# Side-chain swaps in a minibinder against a Cof-type HAD-IIB family hydrolase

The binder covered an exposed strand of the target, a Cof-type HAD-IIB family hydrolase from Fusobacteriaceae, together with the loops and helices beside it. This surface mixed isoleucine and tyrosine side chains with charged groups of both signs. All structures and changes in binding described here were computed, and none was measured.

Target sequence: MYKLAVFDIDGTLAVKGNEIPETTLIAIKKMKENGIECLIATGRERENIGEILNTIGIENYVACNGHYVKYKEEIIYRYTYPENVLEEIRKICENKEYCYGFSNGEGLYLSDIEKMREEQAHHMLDSIKLLKDLEGEVENIILFATDGGRHFKPLEKNYQLIPWGNGMFDLLKIGRSKAVGIEEIAKRIGVEREKIISFGDGLNDLEMTKYAGLGVAMGNAKVELKKIADYITDTASNDGIYKACKKFGLI

Starting binder, 88 residues: MDKEKLFDLLAGNFNKTPTIESLRKVLKIAVEAGIFDGDPEKIKSYVNEYELEPNGNVTVRVKTGSDSFVIYFIKEDGKSKMEKVEEE

The two are predicted to dock like this:
Amino acid sequence: MYKLAVFDIDGTLAVKGNEIPETTLIAIKKMKENGIECLIATGRERENIGEILNTIGIENYVACNGHYVKYKEEIIYRYTYPENVLEEIRKICENKEYCYGFSNGEGLYLSDIEKMREEQAHHMLDSIKLLKDLEGEVENIILFATDGGRHFKPLEKNYQLIPWGNGMFDLLKIGRSKAVGIEEIAKRIGVEREKIISFGDGLNDLEMTKYAGLGVAMGNAKVELKKIADYITDTASNDGIYKACKKFGLI
Amino acid sequence: MDKEKLFDLLAGNFNKTPTIESLRKVLKIAVEAGIFDGDPEKIKSYVNEYELEPNGNVTVRVKTGSDSFVIYFIKEDGKSKMEKVEEE
Repeated sequence: MYKLAVFDIDGTLAVKGNEIPETTLIAIKKMKENGIECLIATGRERENIGEILNTIGIENYVACNGHYVKYKEEIIYRYTYPENVLEEIRKICENKEYCYGFSNGEGLYLSDIEKMREEQAHHMLDSIKLLKDLEGEVENIILFATDGGRHFKPLEKNYQLIPWGNGMFDLLKIGRSKAVGIEEIAKRIGVEREKIISFGDGLNDLEMTKYAGLGVAMGNAKVELKKIADYITDTASNDGIYKACKKFGLI
Repeated sequence: MDKEKLFDLLAGNFNKTPTIESLRKVLKIAVEAGIFDGDPEKIKSYVNEYELEPNGNVTVRVKTGSDSFVIYFIKEDGKSKMEKVEEE
């Protein structure tokens, strides 16, 4: 019997923006009624998950691909970038073919709003802010480059560059992942990995799909994720979560 | 950095689990007292890694322009205390 269900947001829980299919909402409600804990593990900045959390009634989550982990009322892990790393990125992006976005937990601040909005902005537009207004600590960084990001390569000494497949990348501290954040929460709940089922679609879901006792790839998932998943369900827009939950007896 | 003074300041200010906000407050005092180089207005950007373990232990990484160090807190008998400060 699985005791913890973990969901990616974009392409998994949410089909478009914050829109969650009714069948997915029904499945989550039934899982909770059956005593199954539900958890979000997302690449999204934490300022962009509140509506989803409220809709499905979840308090525990992994945000920023593992740079921010919340258990109940406590932050149990948080990473923010040192100023010298931010300055290095600004310098690399002086060539306007390269762009960055910094998130401080309150907004996403872009180096080139028009270019990044056109190239990329399919799930974060409402949180975009002017770079000159950036204050405080940066928890999450997205990067853009048209040439595969070769000038970002020096960052790989201490960071991972995780491609979206469209010139965009997530930057992530080496040693962090959704899986690490999930493990940190699972230890507190007292759930062993064999009792964890996960749902994902992207390259940033590879670690959690391998980690979970049952890793489910959405029908719309990247080929790389489908190859390593234990099960491939239907697409998010075609009731994939509900169908998988019925198949494995969670609902 | 005056490692001994930093240790004493941290040890004197934490008898329960440190939080990101309580750490910022104490580190600001340390900078203002000249214990390590920094700008008090930027102190909220110096705490770049915070980890709270299930057993209550806390590890904190602080990186300024001139100093880089790790602070270790342990929880014993329901109380948090300084274990050590290590330069990086």

The binder's first strand paired with the target's backbone at Ile76, Arg78 and Thr80. Its second helix lay against target Ile75, Arg78 and Glu137, and the loop after its first strand rested on target Arg188. Each variant carried swaps in the binder and was compared with the current lead, initially the starting design.

## 1. Asn48 to His and Glu51 to Phe

The predicted affinity of this variant came out ahead of the starting design's. Both positions lay in the first strand. His48 kept the backbone pairing with target Thr80 and added packing on Pro82. Glu51 had touched target Tyr77 while sitting near the like charge of Glu184, whereas Phe51 packed on both, plausibly replacing repulsion with useful contact. Binder Glu49 also gained a salt bridge to target Lys173. Both swaps were carried forward in the new lead, their separate contributions unknown.

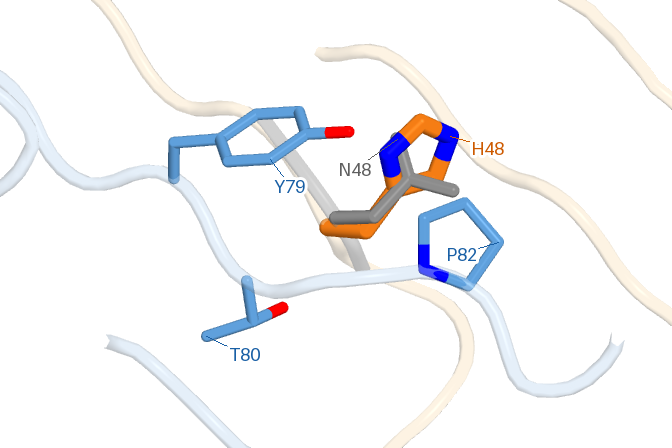
Asn48 to His beside target Tyr79, Thr80 and Pro82, with the old side chain gray, the new one orange and target residues blue. Here and below, any dashes link polar atoms that lie close in one sampled model; the text goes by what most predictions agree on, which may be fewer bonds.

## 2. His48 to Arg and Glu53 to Asp

In terms of predicted binding, these swaps were a step backward from the current lead. Arg48 added hydrogen bonds to target Thr80 and the backbone of Tyr81, while Asp53 preserved the backbone bond to target Arg188. However, neither position 48 nor binder Lys63 packed on target Pro82 any longer, and the new bonds may not have compensated.

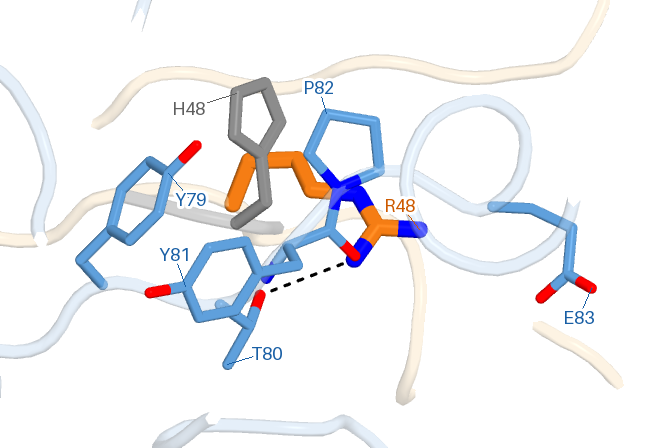
His48 to Arg beside target Thr80, Tyr81 and Pro82.

## 3. Glu49 to Val and Tyr50 to His

Modelled binding after these swaps was greatly reduced, and the binder could not be placed with confidence. Glu49 had hydrogen-bonded to target Tyr77, packed on Tyr77 and Tyr79, and paired with Lys173, while Tyr50 had joined backbones with target Arg78. Valine lacks glutamate's reach and polarity, but either swap could have unsettled the strand.

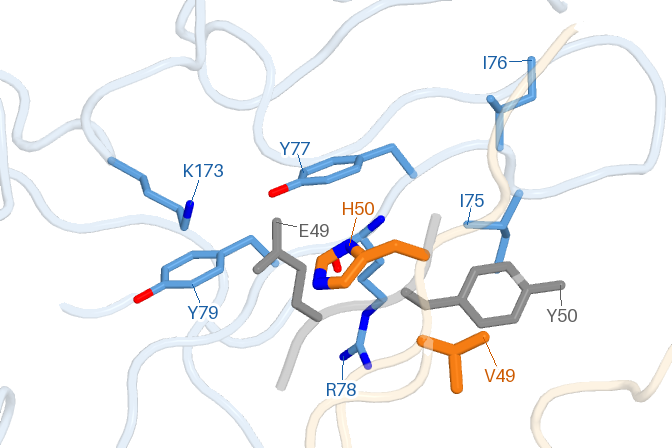
Glu49 to Val and Tyr50 to His, laid onto the earlier pose, beside target Tyr77, Arg78, Tyr79 and Lys173.

## 4. Arg24 to Lys and Thr64 to Val

This variant's computed affinity came out ahead of the current lead's. In the second helix, Lys24 retained arginine's salt bridge to target Glu137 and its proximity to positively charged Arg78. Position 64, in the second strand, had no lasting target contact before or after.

The gain may have come from a small resettling, as the backbone of binder Val47 acquired a hydrogen bond to target Glu137 and His48 bonded further to target Thr80. Glu49 lost its bridge to target Lys173, and Lys63 left target Pro82. This variant became the current lead, carrying both swaps forward.

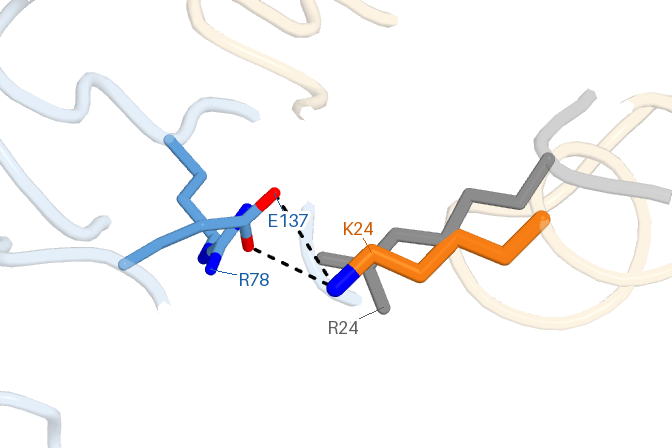
Arg24 to Lys beside target Arg78 and Glu137.

## 5. Pro54 to Arg and Phe69 to Leu

For predicted binding, this pair was a large step backward. Arg54 packed on target Arg188, as proline had, and bonded to the backbone of Lys187, but binder Glu53 lost its backbone bond to Arg188. Removing proline may have loosened the loop while adding positive charge beside a basic patch. Position 69, in the third strand, made no sustained target contact, though an effect on the fold remained possible.

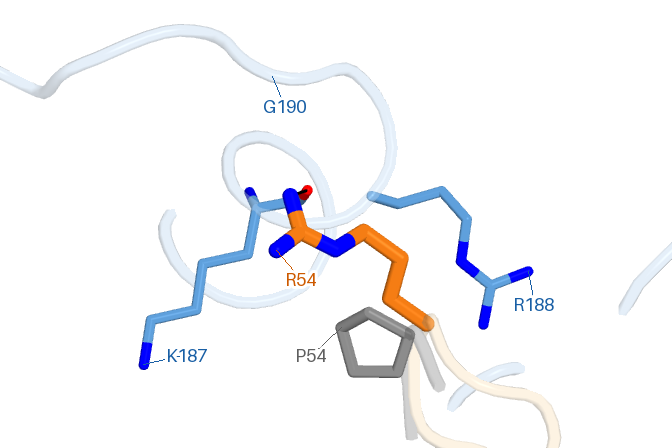
Pro54 to Arg beside target Lys187 and Arg188.

## 6. Tyr46 to Phe and Ser68 to Asn

Binding was predicted to be essentially unchanged after these swaps. Tyr46, in the first strand, had only grazed target Glu83 and Glu137, and Phe46 packed on Glu83. Position 68, in the third strand, stayed clear of the target. The tyrosine hydroxyl appeared dispensable, but neither swap was retained.

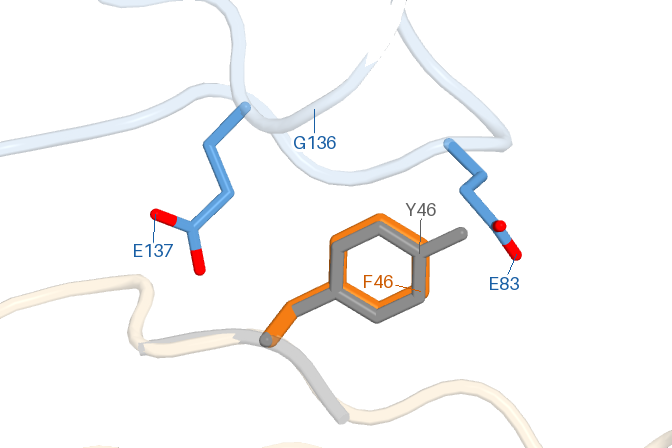
Tyr46 to Phe beside target Glu83, Gly136 and Glu137.

## 7. Val47 to Ile and Glu49 to Ala

The expected affinity of this variant fell behind the current lead's. Ile47 kept valine's backbone bonds to target Thr80 and Glu137 but lost that to Arg78. Ala49 merely brushed target Arg78, giving up the hydrogen bond to Tyr77 and the packing on Tyr77 and Tyr79. These losses probably outweighed a new bond from binder Tyr46 to target Glu83.

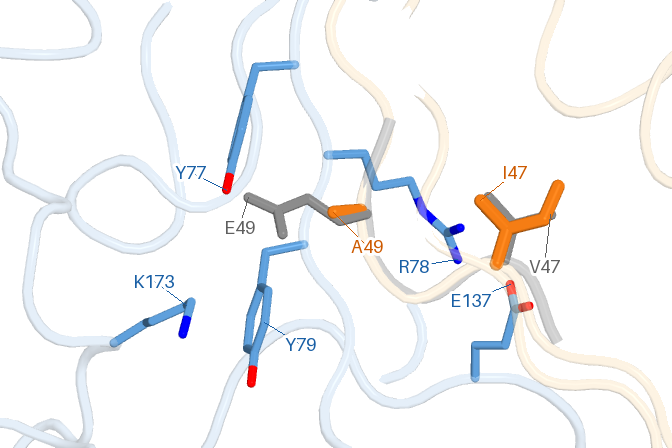
Val47 to Ile and Glu49 to Ala beside target Tyr77, Arg78, Tyr79 and Glu137.

## 8. Ile20 to Trp and Glu49 to Leu

In terms of modelled binding, these swaps were a major setback, leaving no reliable arrangement of the complex. Ile20, in the second helix, had rested on target Ile75 and Arg78, where tryptophan may have been too bulky. Leucine, for its part, could not supply Glu49's hydrogen bond to target Tyr77.

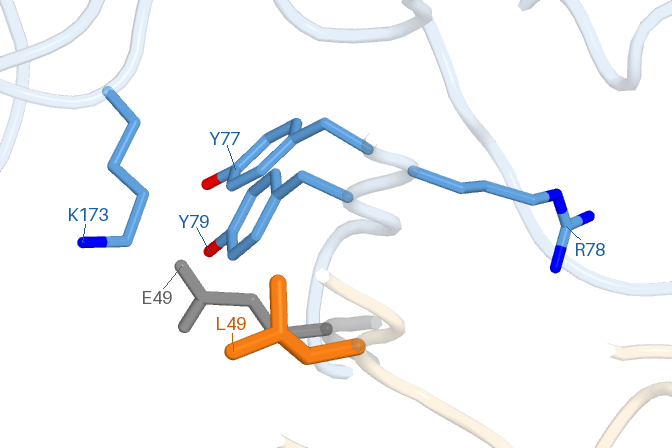
Glu49 to Leu beside target Tyr77, Tyr79 and Lys173.

## 9. Tyr46 to Ser and Tyr50 to Glu

Predicted binding dropped sharply after these swaps. Ser46 made no persistent target contact, and Glu50 kept the backbone pairing with target Arg78. Yet binder Ile20 left target Ile75 and Arg78, and Lys24 also moved away from Arg78. This suggested that one or both tyrosine rings had helped hold the helix against the target.

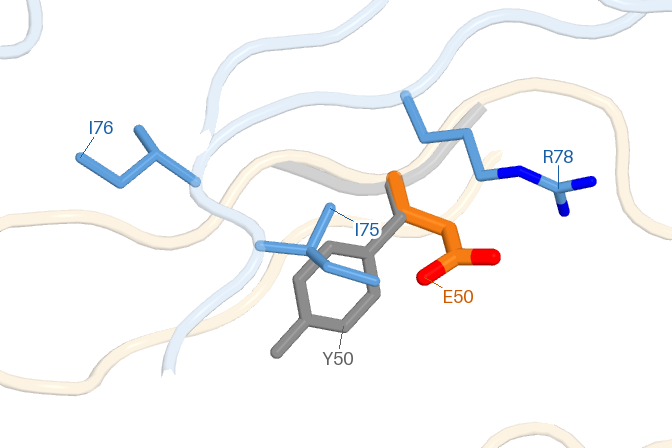
Tyr50 to Glu beside target Ile75, Ile76 and Arg78.

## 10. Ile20 to Leu and Glu49 to Tyr

The computed affinity of this variant came out far behind the current lead's. Leu20 touched target Arg78 but no longer Ile75. Tyr49 packed on target Tyr77, without glutamate's hydrogen bond or its contact with Tyr79. Binder Tyr50 gained packing on target Ile76, and Lys63 a salt bridge to target Glu83, apparently without repaying those losses.

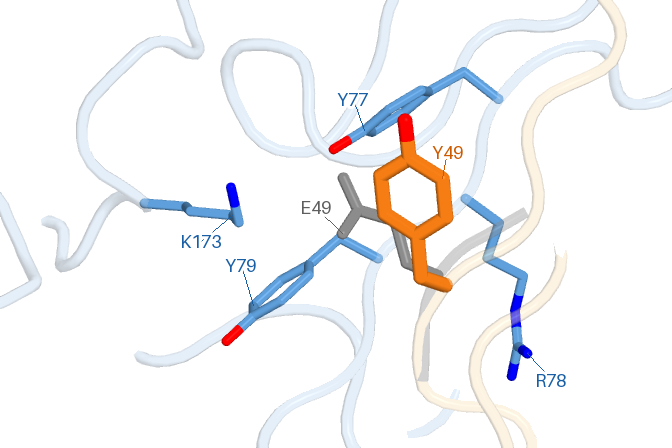
Glu49 to Tyr beside target Tyr77, Tyr79 and Lys173.

## 11. Tyr50 to Phe and Glu53 to Gln

For predicted binding, this pair was neither a gain nor a loss. Phe50 preserved the pairing with target Arg78 and added packing on Ile75, a suitably nonpolar partner. Meanwhile, binder Leu52 and Gln53 lost their backbone bonds to target Arg188, and Pro54 its packing there. The effects may have cancelled, and the current lead was kept.

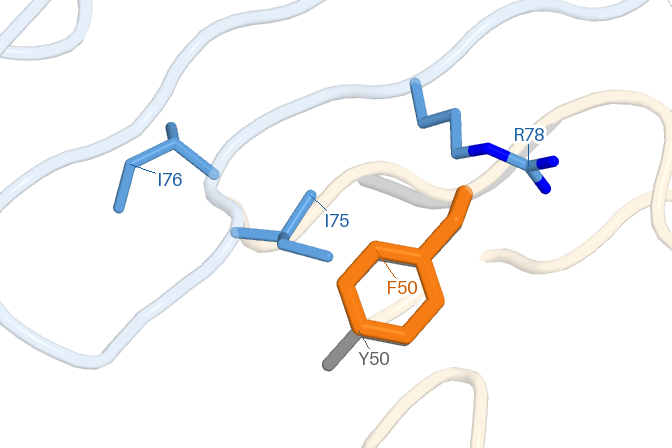
Tyr50 to Phe beside target Ile75, Ile76 and Arg78.

## 12. Pro54 to Lys and Tyr72 to Arg

Binding was expected to weaken after these swaps. Lys54 still packed on target Arg188, but binder Glu53 lost its backbone bond to that residue, as it had with Arg54. A flexible, positive side chain again seemed ill suited to this loop. Position 72, in the third strand, did not engage the target, though its swap could have contributed indirectly.

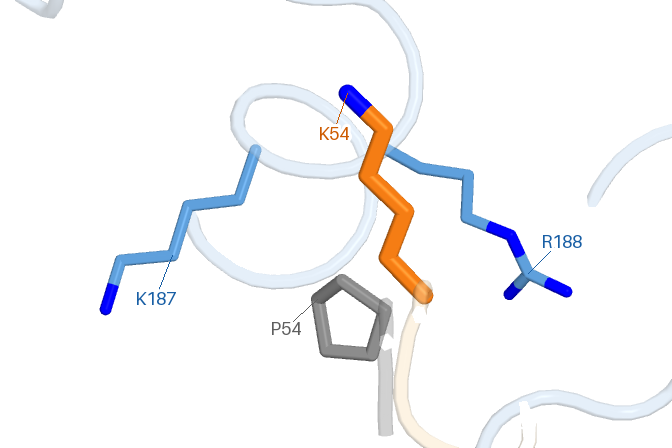
Pro54 to Lys beside target Lys187 and Arg188.

## 13. Glu49 to Gln and Phe51 to Gln

This variant's modelled affinity fell well behind the current lead's. Both glutamines touched target Tyr77, but Gln49 lost the hydrogen bond to it and the packing on Tyr79, while Gln51 lost target Glu184. Binder His48 gave up a bond to the backbone of target Thr80, and Leu52 and Glu53 their bonds to target Arg188. The strand had apparently loosened at both ends.

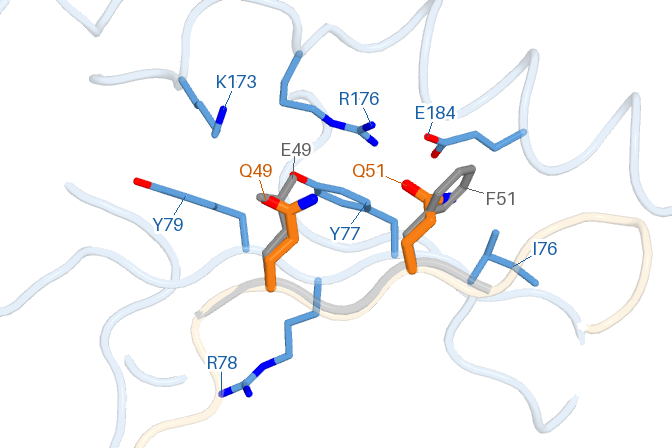
Glu49 to Gln and Phe51 to Gln beside target Tyr77, Tyr79, Lys173 and Glu184.

## 14. Glu49 to Arg and Pro54 to Ser

In terms of predicted binding, these swaps were a large step backward, and the binder's position became uncertain. Arginine reversed the charge of a residue that had bonded to target Tyr77 and lay near Lys173. Serine removed the proline ring that had rested on target Arg188. Either change could have been responsible.

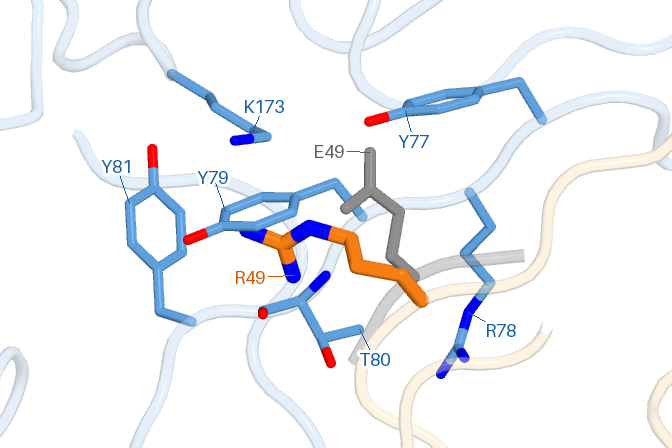
Glu49 to Arg, laid onto the earlier pose, beside target Tyr77, Tyr79 and Lys173.

## 15. Glu49 to Gln and Tyr50 to Gln

Computed binding was much reduced after these swaps, with no dependable placement on the target. Glutamine kept the length of Glu49 but lacked the carboxylate that had bonded to target Tyr77. The other swap removed the aromatic ring from the residue paired with target Arg78. Without a credible complex, their effects could not be traced.

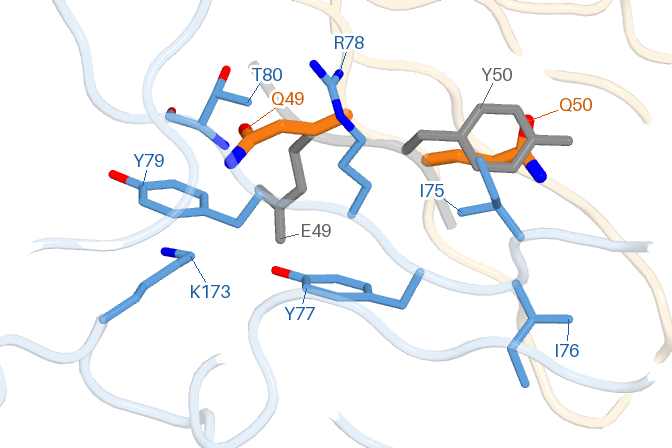
Glu49 to Gln and Tyr50 to Gln, laid onto the earlier pose, beside target Ile75, Tyr77, Arg78 and Tyr79.

## 16. Tyr50 to Leu and Phe51 to Tyr

The predicted affinity of this variant came out behind the current lead's. Leu50 maintained the pairing with target Arg78, and Tyr51 packed on target Tyr77 and Glu184 as phenylalanine had. Binder Ile20, however, lost target Ile75. Together with the Glu50 variant, this hinted that a large ring at position 50 supported the neighbouring helix.

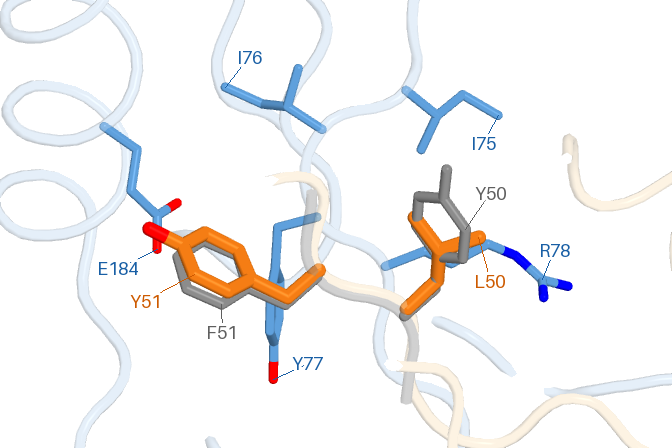
Tyr50 to Leu and Phe51 to Tyr beside target Ile75, Tyr77, Arg78 and Glu184.

## 17. Lys24 to Asn and Val47 to Ala

For modelled binding, this pair was a step backward. Asn24 removed the like charge near target Arg78 but reduced the salt bridge with Glu137 to a hydrogen bond. Ala47 only skimmed target Thr80 and Glu137, losing valine's backbone bonds. Binder Ile20 left target Ile75, and His48 lost its additional bonds to target Thr80. Glu49 regained its bridge to target Lys173, which seemingly did not suffice.

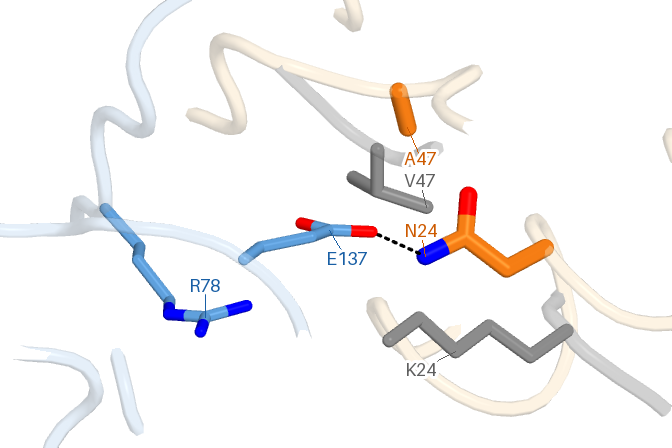
Lys24 to Asn and Val47 to Ala beside target Arg78 and Glu137.

## What the predictions favored

The best design was variant 4, which combined Arg24 to Lys, Asn48 to His, Glu51 to Phe and Thr64 to Val. It was predicted to bind far better than the starting design, with a confidently modelled interface.

Final binder: MDKEKLFDLLAGNFNKTPTIESLKKVLKIAVEAGIFDGDPEKIKSYVHEYFLEPNGNVTVRVKVGSDSFVIYFIKEDGKSKMEKVEEE

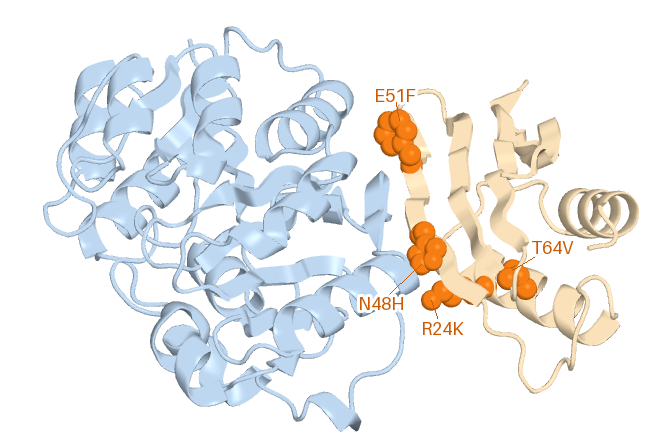
The final complex, with the target pale blue, the binder pale orange and side chains that differ from the start as orange spheres.

Because swaps came in pairs, the preferences at single positions remained inferences. The predictions favored a binder strand paired with target Ile76, Arg78 and Thr80 through positions 52, 50 and 48. Along it, they favored valine at 47, histidine at 48, glutamate at 49 against target Tyr77 and Tyr79, tyrosine or phenylalanine at 50, and phenylalanine at 51 against target Tyr77 and Glu184. On the flanks, they favored isoleucine at 20 on target Ile75 and Arg78, lysine at 24 opposite target Glu137, and proline at 54 on target Arg188.

The clearest change to avoid was replacing Glu49, since every variant that did so was predicted to bind worse, although its bridge to target Lys173 appeared optional. The predictions also argued against removing the six-membered ring at 50, restoring an acid beside target Glu184, or placing a positive charge at 54 beside target Lys187 and Arg188.